The target, a CENP-V/GFA domain-containing protein from Sphingomonadaceae, had this sequence: MIEGGCNCGAVRYRAEGNPIVVAQCHCTNCRRQSGSAFSVNLLFKGAAVSQDGELSVYEDRDTFSGNAVLRKFCGRCGSPVFSEPTDGKGLLIVKAGTLDDPASFVPTVSVWTSTALPWVVLPEGQYAFEKNA

The starting minibinder, 78 residues long, was: GKQPIPVGPGKSKEGPYAILQNPDGKFNVVILDADHEHYSVYPVDVDTKDIDVDDEEDREKLKKKVKKKLKEEYDIEV

Computed backbone of the complex, before any changes:
């Protein structure tokens, strides 16, 4: 059981099982959502994640398909908690900074490295992808 | 916490992909969509009795088996 929540404690979540992938995302939207140089994302099936407390939602339509990403955050303290793609595949992305034990999860994939900040050093041994192969 | 370990990257017409071995020894293929956090996930069950996932030549055999399963089970070419 993987648990986490926002800074103020108004939102708590738990995920059953292991993440499908642990990734760094260097796209501009993830950078702005996280307020950091990049986002660390844990991919889950949405059905594996339950939450207590309400999240505020920004519907981010800055996508090529027009399928929005629901960027979910605590409306009280601002913590970015989830991203939820709306392509109907039932996936949910947990923002690693909100985990109770983030040290247990090591990014193994980096995506959108074409927009990575030039001073960011990618971890050794991980697979890196610009945005298109 | 336990997490999947990547055993091979790849490229396809649909985008770059990663083959990830779960802690239980089974695999997921994750296609890394260029469309901002829109991933595609394909569980695959591949016979690895003759595969050492730490061996570079055997990883190429694994990729071939995974590509075959993706086509057979999901009609996806990578």
């Amino acid at each position: 059981m993987i648990e986490g929540g926002c800074n103020c404690g108004a939102v708590r979540y738990r995920a059953e099982g292991n993440p499908i992938v642990v990734a760094q995302c260097h796209c501009t939207n993830c950078r702005r959502q996280s307020g950091s140089a990049f986002s660390v994302n844990l991919l889950f099936k949405g059905a594996a994640v339950s939450q207590d407390g309400e999240l505020s939602v920004y519907e981010d339509r800055d996508t090529f398909s027009g399928n929005a990403v629901l960027r979910k955050f605590c409306g009280r303290c601002g913590s970015p908690v989830f991203s939820e793609p709306t392509d109907g595949k039932g996936l949910l992305i947990v923002k690693a900074g909100t985990l109770d034990d983030p040290a247990s999860f090591v990014p193994t994939v980096s995506v959108w490295t074409s927009t990575a900040l030039p001073w960011v050093v990618l971890p050794e041994g991980q697979y890196a992808f610009e945005k298109n192969a | 916490g336990k997490q999947p370990i990547p055993v091979g990257p790849g490229k396809s017409k649909e985008g770059p992909y990663a083959i990830l071995q779960n802690p239980d020894g089974k695999f997921n293929v994750v296609i890394l969509d260029a469309d901002h956090e829109h991933y595609s996930v394909y569980p695959v069950d591949v016979d690895t009795k003759d595969i050492d996932v730490d061996d570079e030549e055997d990883r190429e055999k694994l990729k071939k088996k995974v590509k075959k399963k993706l086509k057979e089970e999901y009609d996806i070419e990578v």

The site combined target strands bearing Ile20, Val21, Leu43, Tyr127 and Phe129 with loops around Thr63 and Asp87 and a basic patch at Arg71 and Lys95. The binder faced it mainly with its strands and loops. All structures and outcomes here were computed, and no affinity was measured.

## Candidate 1

In silico, P16A+H36S+E37S bound far more weakly than the starting design. Binder Pro16 had rested on target Phe129, His36 on target Trp112, and Glu37 had paired with target Arg71 and Lys95. With all three shortened, no reliable complex emerged, and their effects could not be separated.

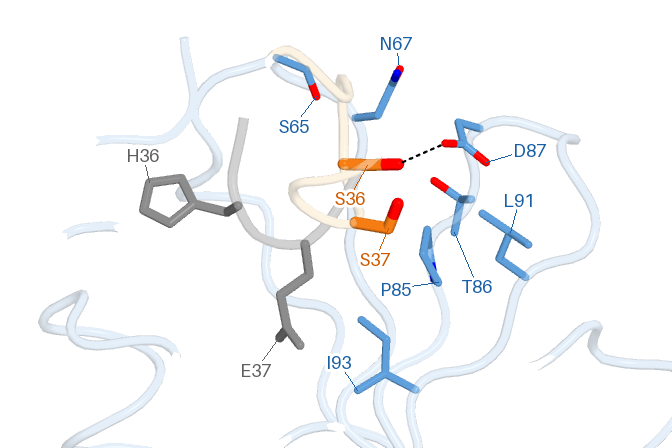
E37S and H36S near target Ser65, Asp87 and Ile93, with old side chains gray, new ones orange and target residues blue. Throughout, dashed lines are the polar contacts of just the one model drawn; the discussion ignores those that don't recur across predictions.

## Candidate 2

With L32Q, predicted binding suffered badly. Binder Leu32, on the third strand, had packed against target Val111 and Phe129. The variant could not be placed confidently, probably because a polar amide suited this hydrophobic patch poorly.

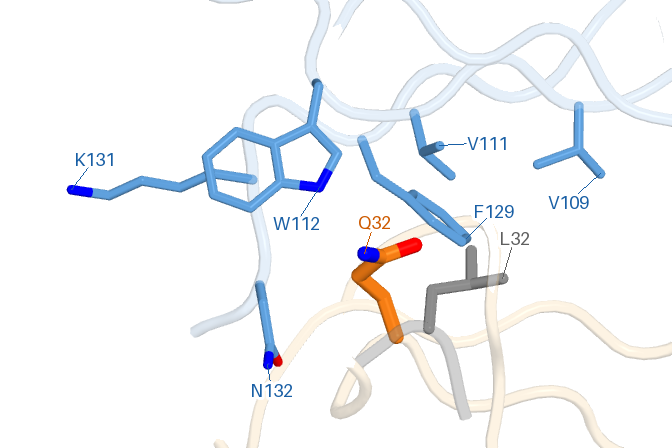
L32Q beside target Val111 and Phe129.

## Candidate 3

A binder carrying A34V+E37N+Y39R was expected to fall far below the running best, and its placement was uncertain. Binder Ala34 had only grazed the target, but Glu37 lost its charge and Tyr39 became a cation where it had met target Leu43 and Ile93. Any of the three may have contributed.

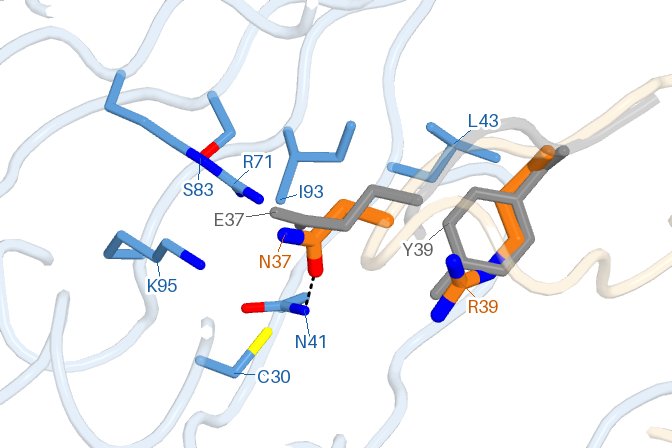
E37N and Y39R with target Leu43, Arg71, Ile93 and Lys95.

## Candidate 4

The L20G variant's computed affinity declined steeply, leaving no dependable pose. Binder Leu20, on the second strand, had covered target Val21. Glycine removed that cover and may also have loosened the strand.

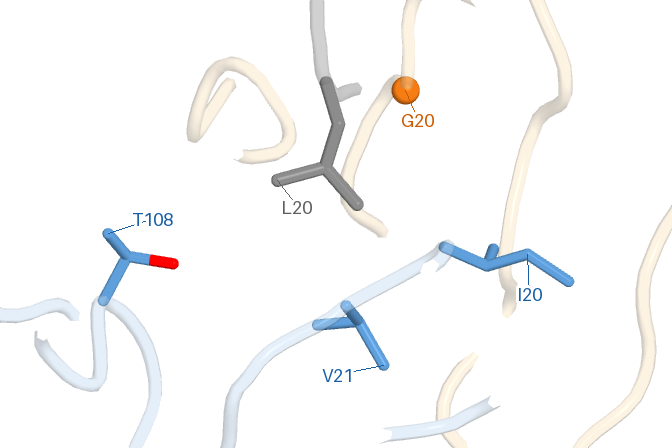
L20G opposite target Ile20 and Val21.

## Candidate 5

For P9R+N22M, modelled binding improved, making this the running best. Binder Arg9 kept proline's packing on target Tyr127 and Phe129. Met22 brushed target Pro19 and Ile20, where asparagine had made no steady contact. Binder Pro23 gained target Asn18, while binder Gly1 lost its hydrogen bond to target Ser104. Neither substitution could be credited alone.

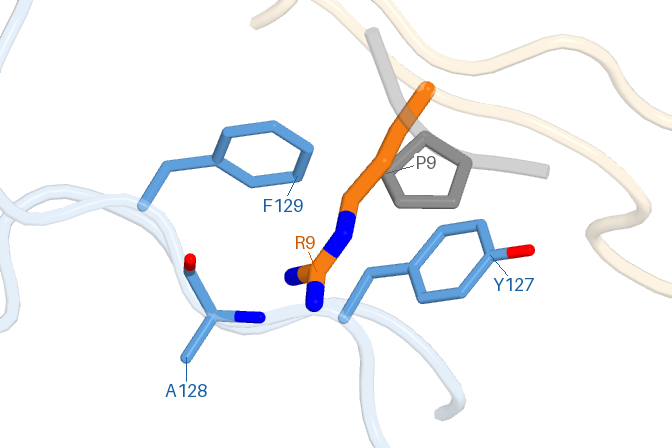
P9R against target Tyr127 and Phe129.

## Candidate 6

With L20M included, the binder was predicted to outbind the running best, and replaced it. Binder Met20 touched target Val21 more lightly than leucine had, but binder Met22 now packed on target Ile20. The flexible, still hydrophobic side chain may have let its neighbor settle.

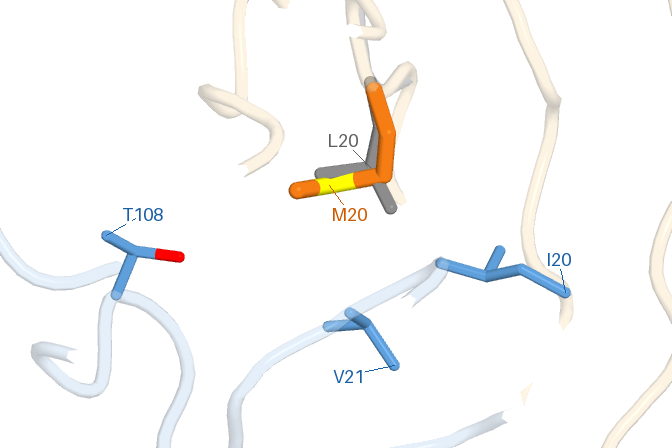
L20M near target Ile20, Val21 and Thr108.

## Candidate 7

In silico, Q3E was on par with the running best, and was not kept. Binder Glu3 retained glutamine's contact with target Val22 and hydrogen bond to the backbone of target Val106. It let go of target Phe105, but binder Lys2 took up that contact, perhaps compensating.

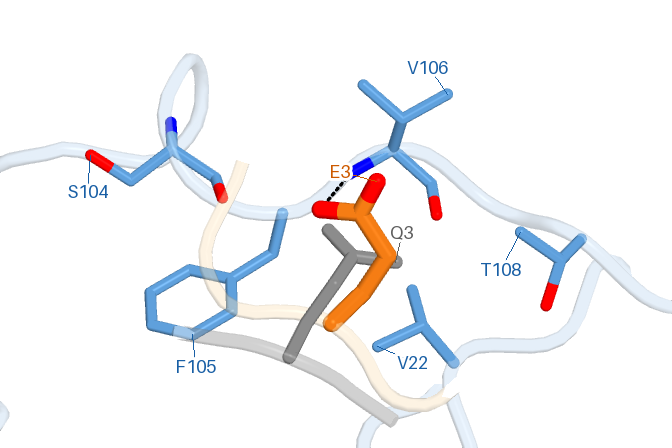
Q3E with target Val22, Phe105 and Val106.

## Candidate 8

E37S left predicted binding essentially unaffected, and the running best stood. Binder Glu37 had formed salt bridges with target Arg71 and Lys95 and hydrogen bonds with target Asn41 and Ser83. Serine merely hydrogen-bonded to target Arg71 and touched target Val69. The network was less essential than it looked, perhaps because burying a charge costs much of what it earns.

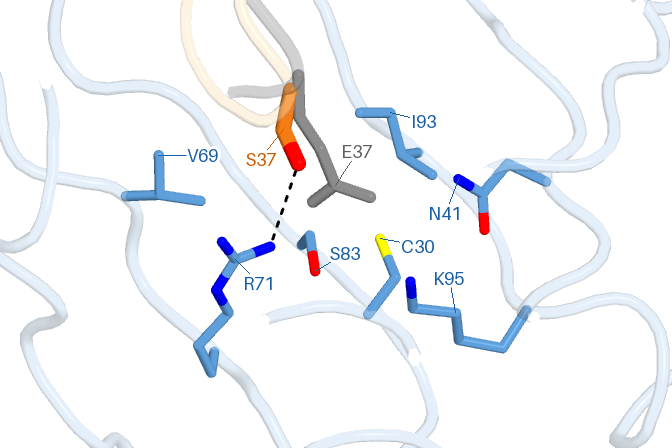
E37S among target Val69, Arg71 and Lys95.

## Candidate 9

With P16F, the binder was expected to track the running best closely, so proline stayed. Binder Phe16 still met target Phe129 but traded target Asn132 for Lys131 and Ala133, and binder Asp33 lost its hydrogen bond to target Asn132. The larger ring apparently exchanged contacts without net gain.

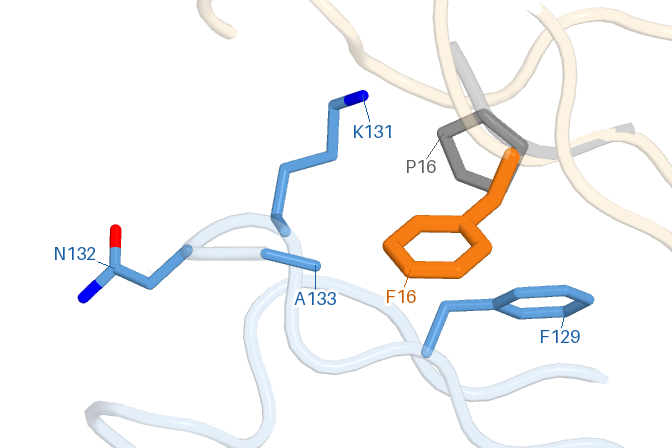
P16F beside target Phe129, Lys131 and Ala133.

## Candidate 10

The computed affinity of P6K+N28T+Y39F fell sharply, with no trustworthy complex. Binder Pro6 had packed on target Thr108 and Tyr127, Asn28 on target Ile20, and Tyr39 on target Leu43. Losing tyrosine's hydroxyl looked milder than swapping a rigid proline for lysine, but no substitution was isolated.

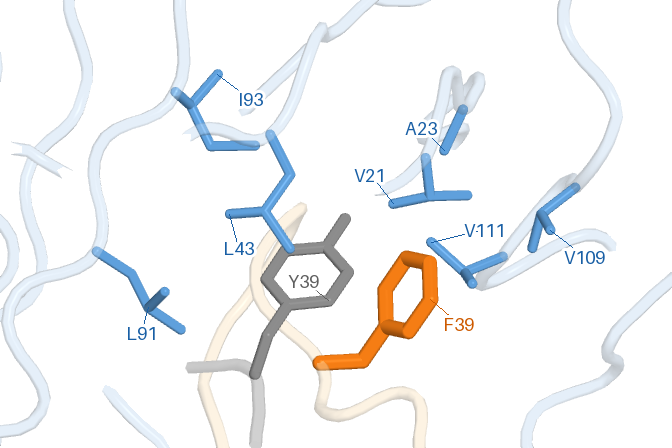
Y39F near target Leu43, Leu91 and Ile93.

## Candidate 11

For P4N+M20Q, modelled binding suffered. Binder Pro4 had packed on target Pro19 and Ile20, and Met20 had lain lightly nearby. Both new amides hydrogen-bonded to the backbone of target Ile20, yet binder Met22, Pro23 and Val41 lost packing contacts. Polar bonds seemed a poor exchange here.

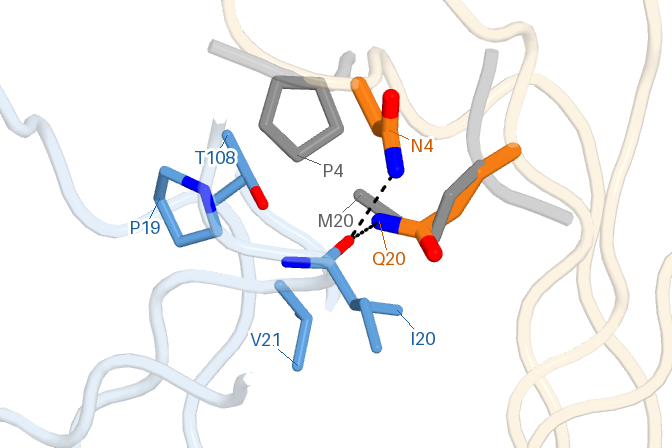
P4N and M20Q around target Pro19, Ile20 and Val21.

## Candidate 12

With K2S+E37R, the binder was predicted to underperform the running best by a wide margin. Binder position 2 only skimmed target Asn18 either way. Binder Arg37 abandoned the salt bridges, reached target Asn29 and Asp62, and put positive charge near target Arg71. Since serine had been tolerated, repulsion or bulk seemed likelier causes than the lost bridges, though K2S was not excluded.

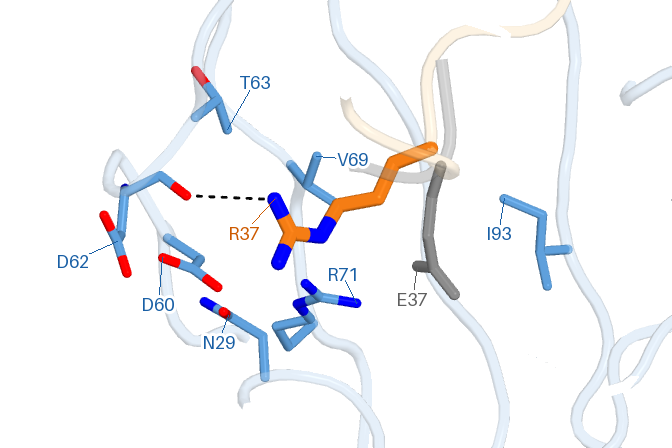
E37R with target Asn29, Asp62 and Arg71.

## Candidate 13

In silico, K2W+P16F+Y39K lost a great deal of affinity and had no credible pose. P16F alone had been neutral, which pointed toward the other substitutions. Binder Lys2 had hardly engaged the target, whereas Tyr39 had packed on target Leu43, an unpromising neighbor for lysine.

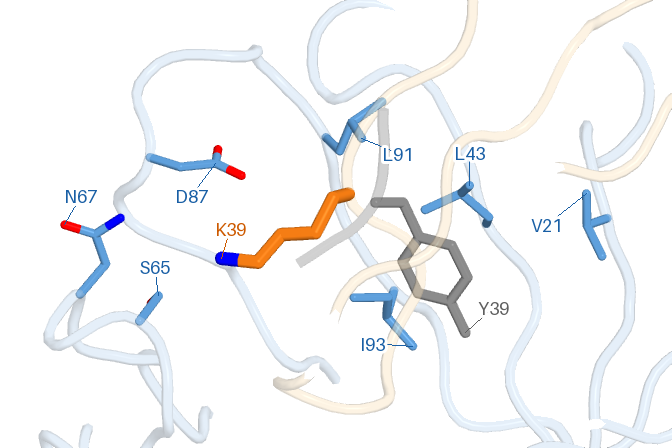
Y39K near target Leu43, Leu91 and Ile93.

## Candidate 14

With V41I, predicted binding weakened. Binder Ile41, on the fourth strand, kept valine's contacts with target Ile20 and Leu91 and added target Leu43. The contacts did not explain the decline, though the extra carbon may have crowded a snug fit.

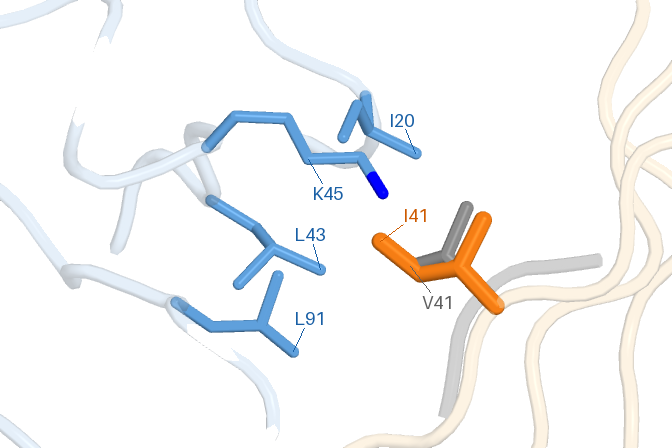
V41I among target Ile20, Leu43 and Leu91.

## Candidate 15

The H36P binder was expected to outbind the running best, and was carried forward. Binder Pro36 kept histidine's contacts with target Thr63 and Trp112 but lost target Cys27. Nearby, binder Leu32 gained target Asn132, binder Asp33 paired with target Lys89, and binder Glu37 packed on target Ile93. Proline may have stiffened the loop in a favorable shape.

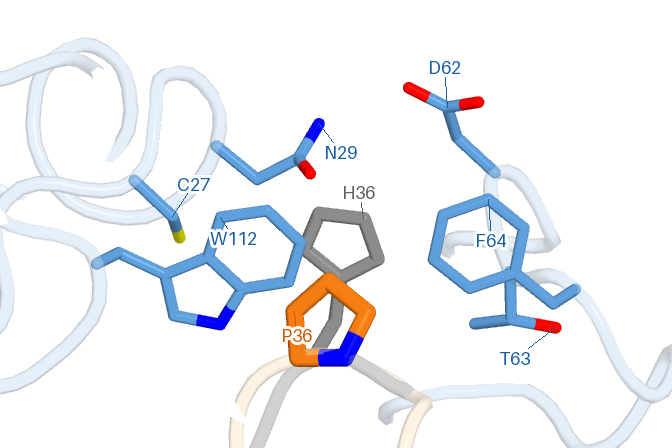
H36P near target Cys27, Thr63 and Trp112.

## Candidate 16

The computed affinity of A18M+D33G+H38M rose, and it became the running best. Binder Ala18 had scarcely reached target Phe129, whereas methionine packed there and on target Val21 and Val109. Binder Gly33 gave up the salt bridge to target Lys89 but removed a negative charge near target Asp87. Binder Met38 kept histidine's contacts with target Asn67, Pro85 and Asp87, while binder Leu32 lost target Val111. Added hydrophobic packing and reduced repulsion were both plausible causes.

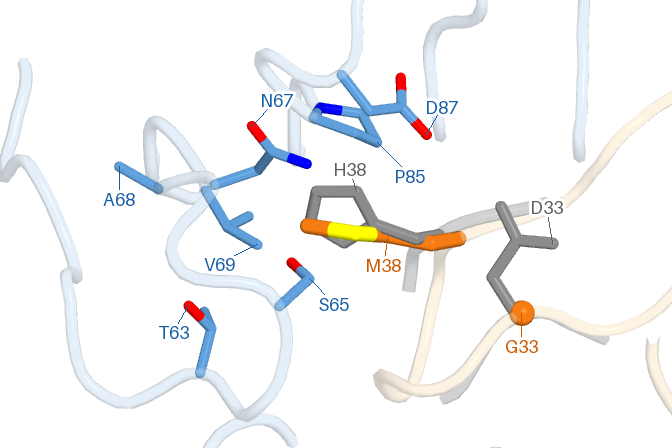
H38M and D33G with target Asn67, Pro85 and Asp87.

## Candidate 17

For P4Y+V7W+P23H, modelled binding suffered severely. Binder Tyr4 stayed on target Pro19 but lost proline's packing on target Ile20 and Val21. Binder Trp7, like valine, only grazed target Tyr127, and His23 added a hydrogen bond to target Asn18. Binder Gln3 lost target Val106 and binder Pro6 lost target Thr108, suggesting that the N-terminal segment had shifted.

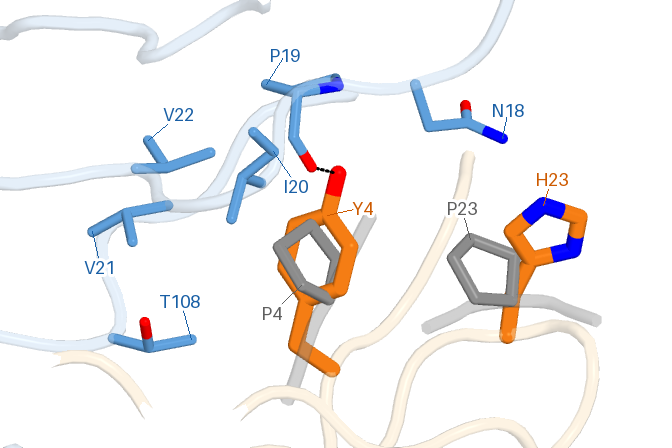
P4Y and P23H near target Asn18, Pro19 and Ile20.

## What the predictions favor

The overall best was candidate 16, combining P9R+A18M+L20M+N22M+D33G+H36P+H38M. It had a confidently modelled interface and far better predicted binding than the start.

Its sequence was: GKQPIPVGRGKSKEGPYMIMQMPDGKFNVVILGADPEMYSVYPVDVDTKDIDVDDEEDREKLKKKVKKKLKEEYDIEV

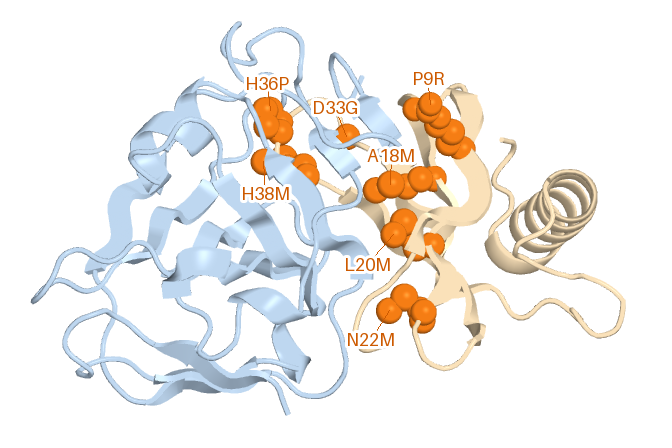
The final complex, with the target pale blue, the binder pale orange and substituted side chains as orange spheres.

The predictions favored nonpolar cover for the target's strands. Binder Pro4, Met22 and Val41 lay on target Ile20, Met18 spanned target Val21 and Phe129, and Leu32 also met target Phe129. Binder Pro6 and Arg9 lay along target Tyr127. Size mattered too: methionine beat leucine at binder position 20, and valine beat isoleucine at 41.

In the binder's central loop, the models favored proline at 36 against target Trp112, next to Asp35, which hydrogen-bonded to target Phe64 and Ser65. Binder position 37, facing target Arg71, accepted glutamate or serine.

The clearest things to avoid were glycine at binder position 20 and glutamine at 32. Arginine at binder position 37 and replacement of binder Pro4 or Tyr39 also accompanied weaker predicted binding, but only in combinations, so those cautions were less certain.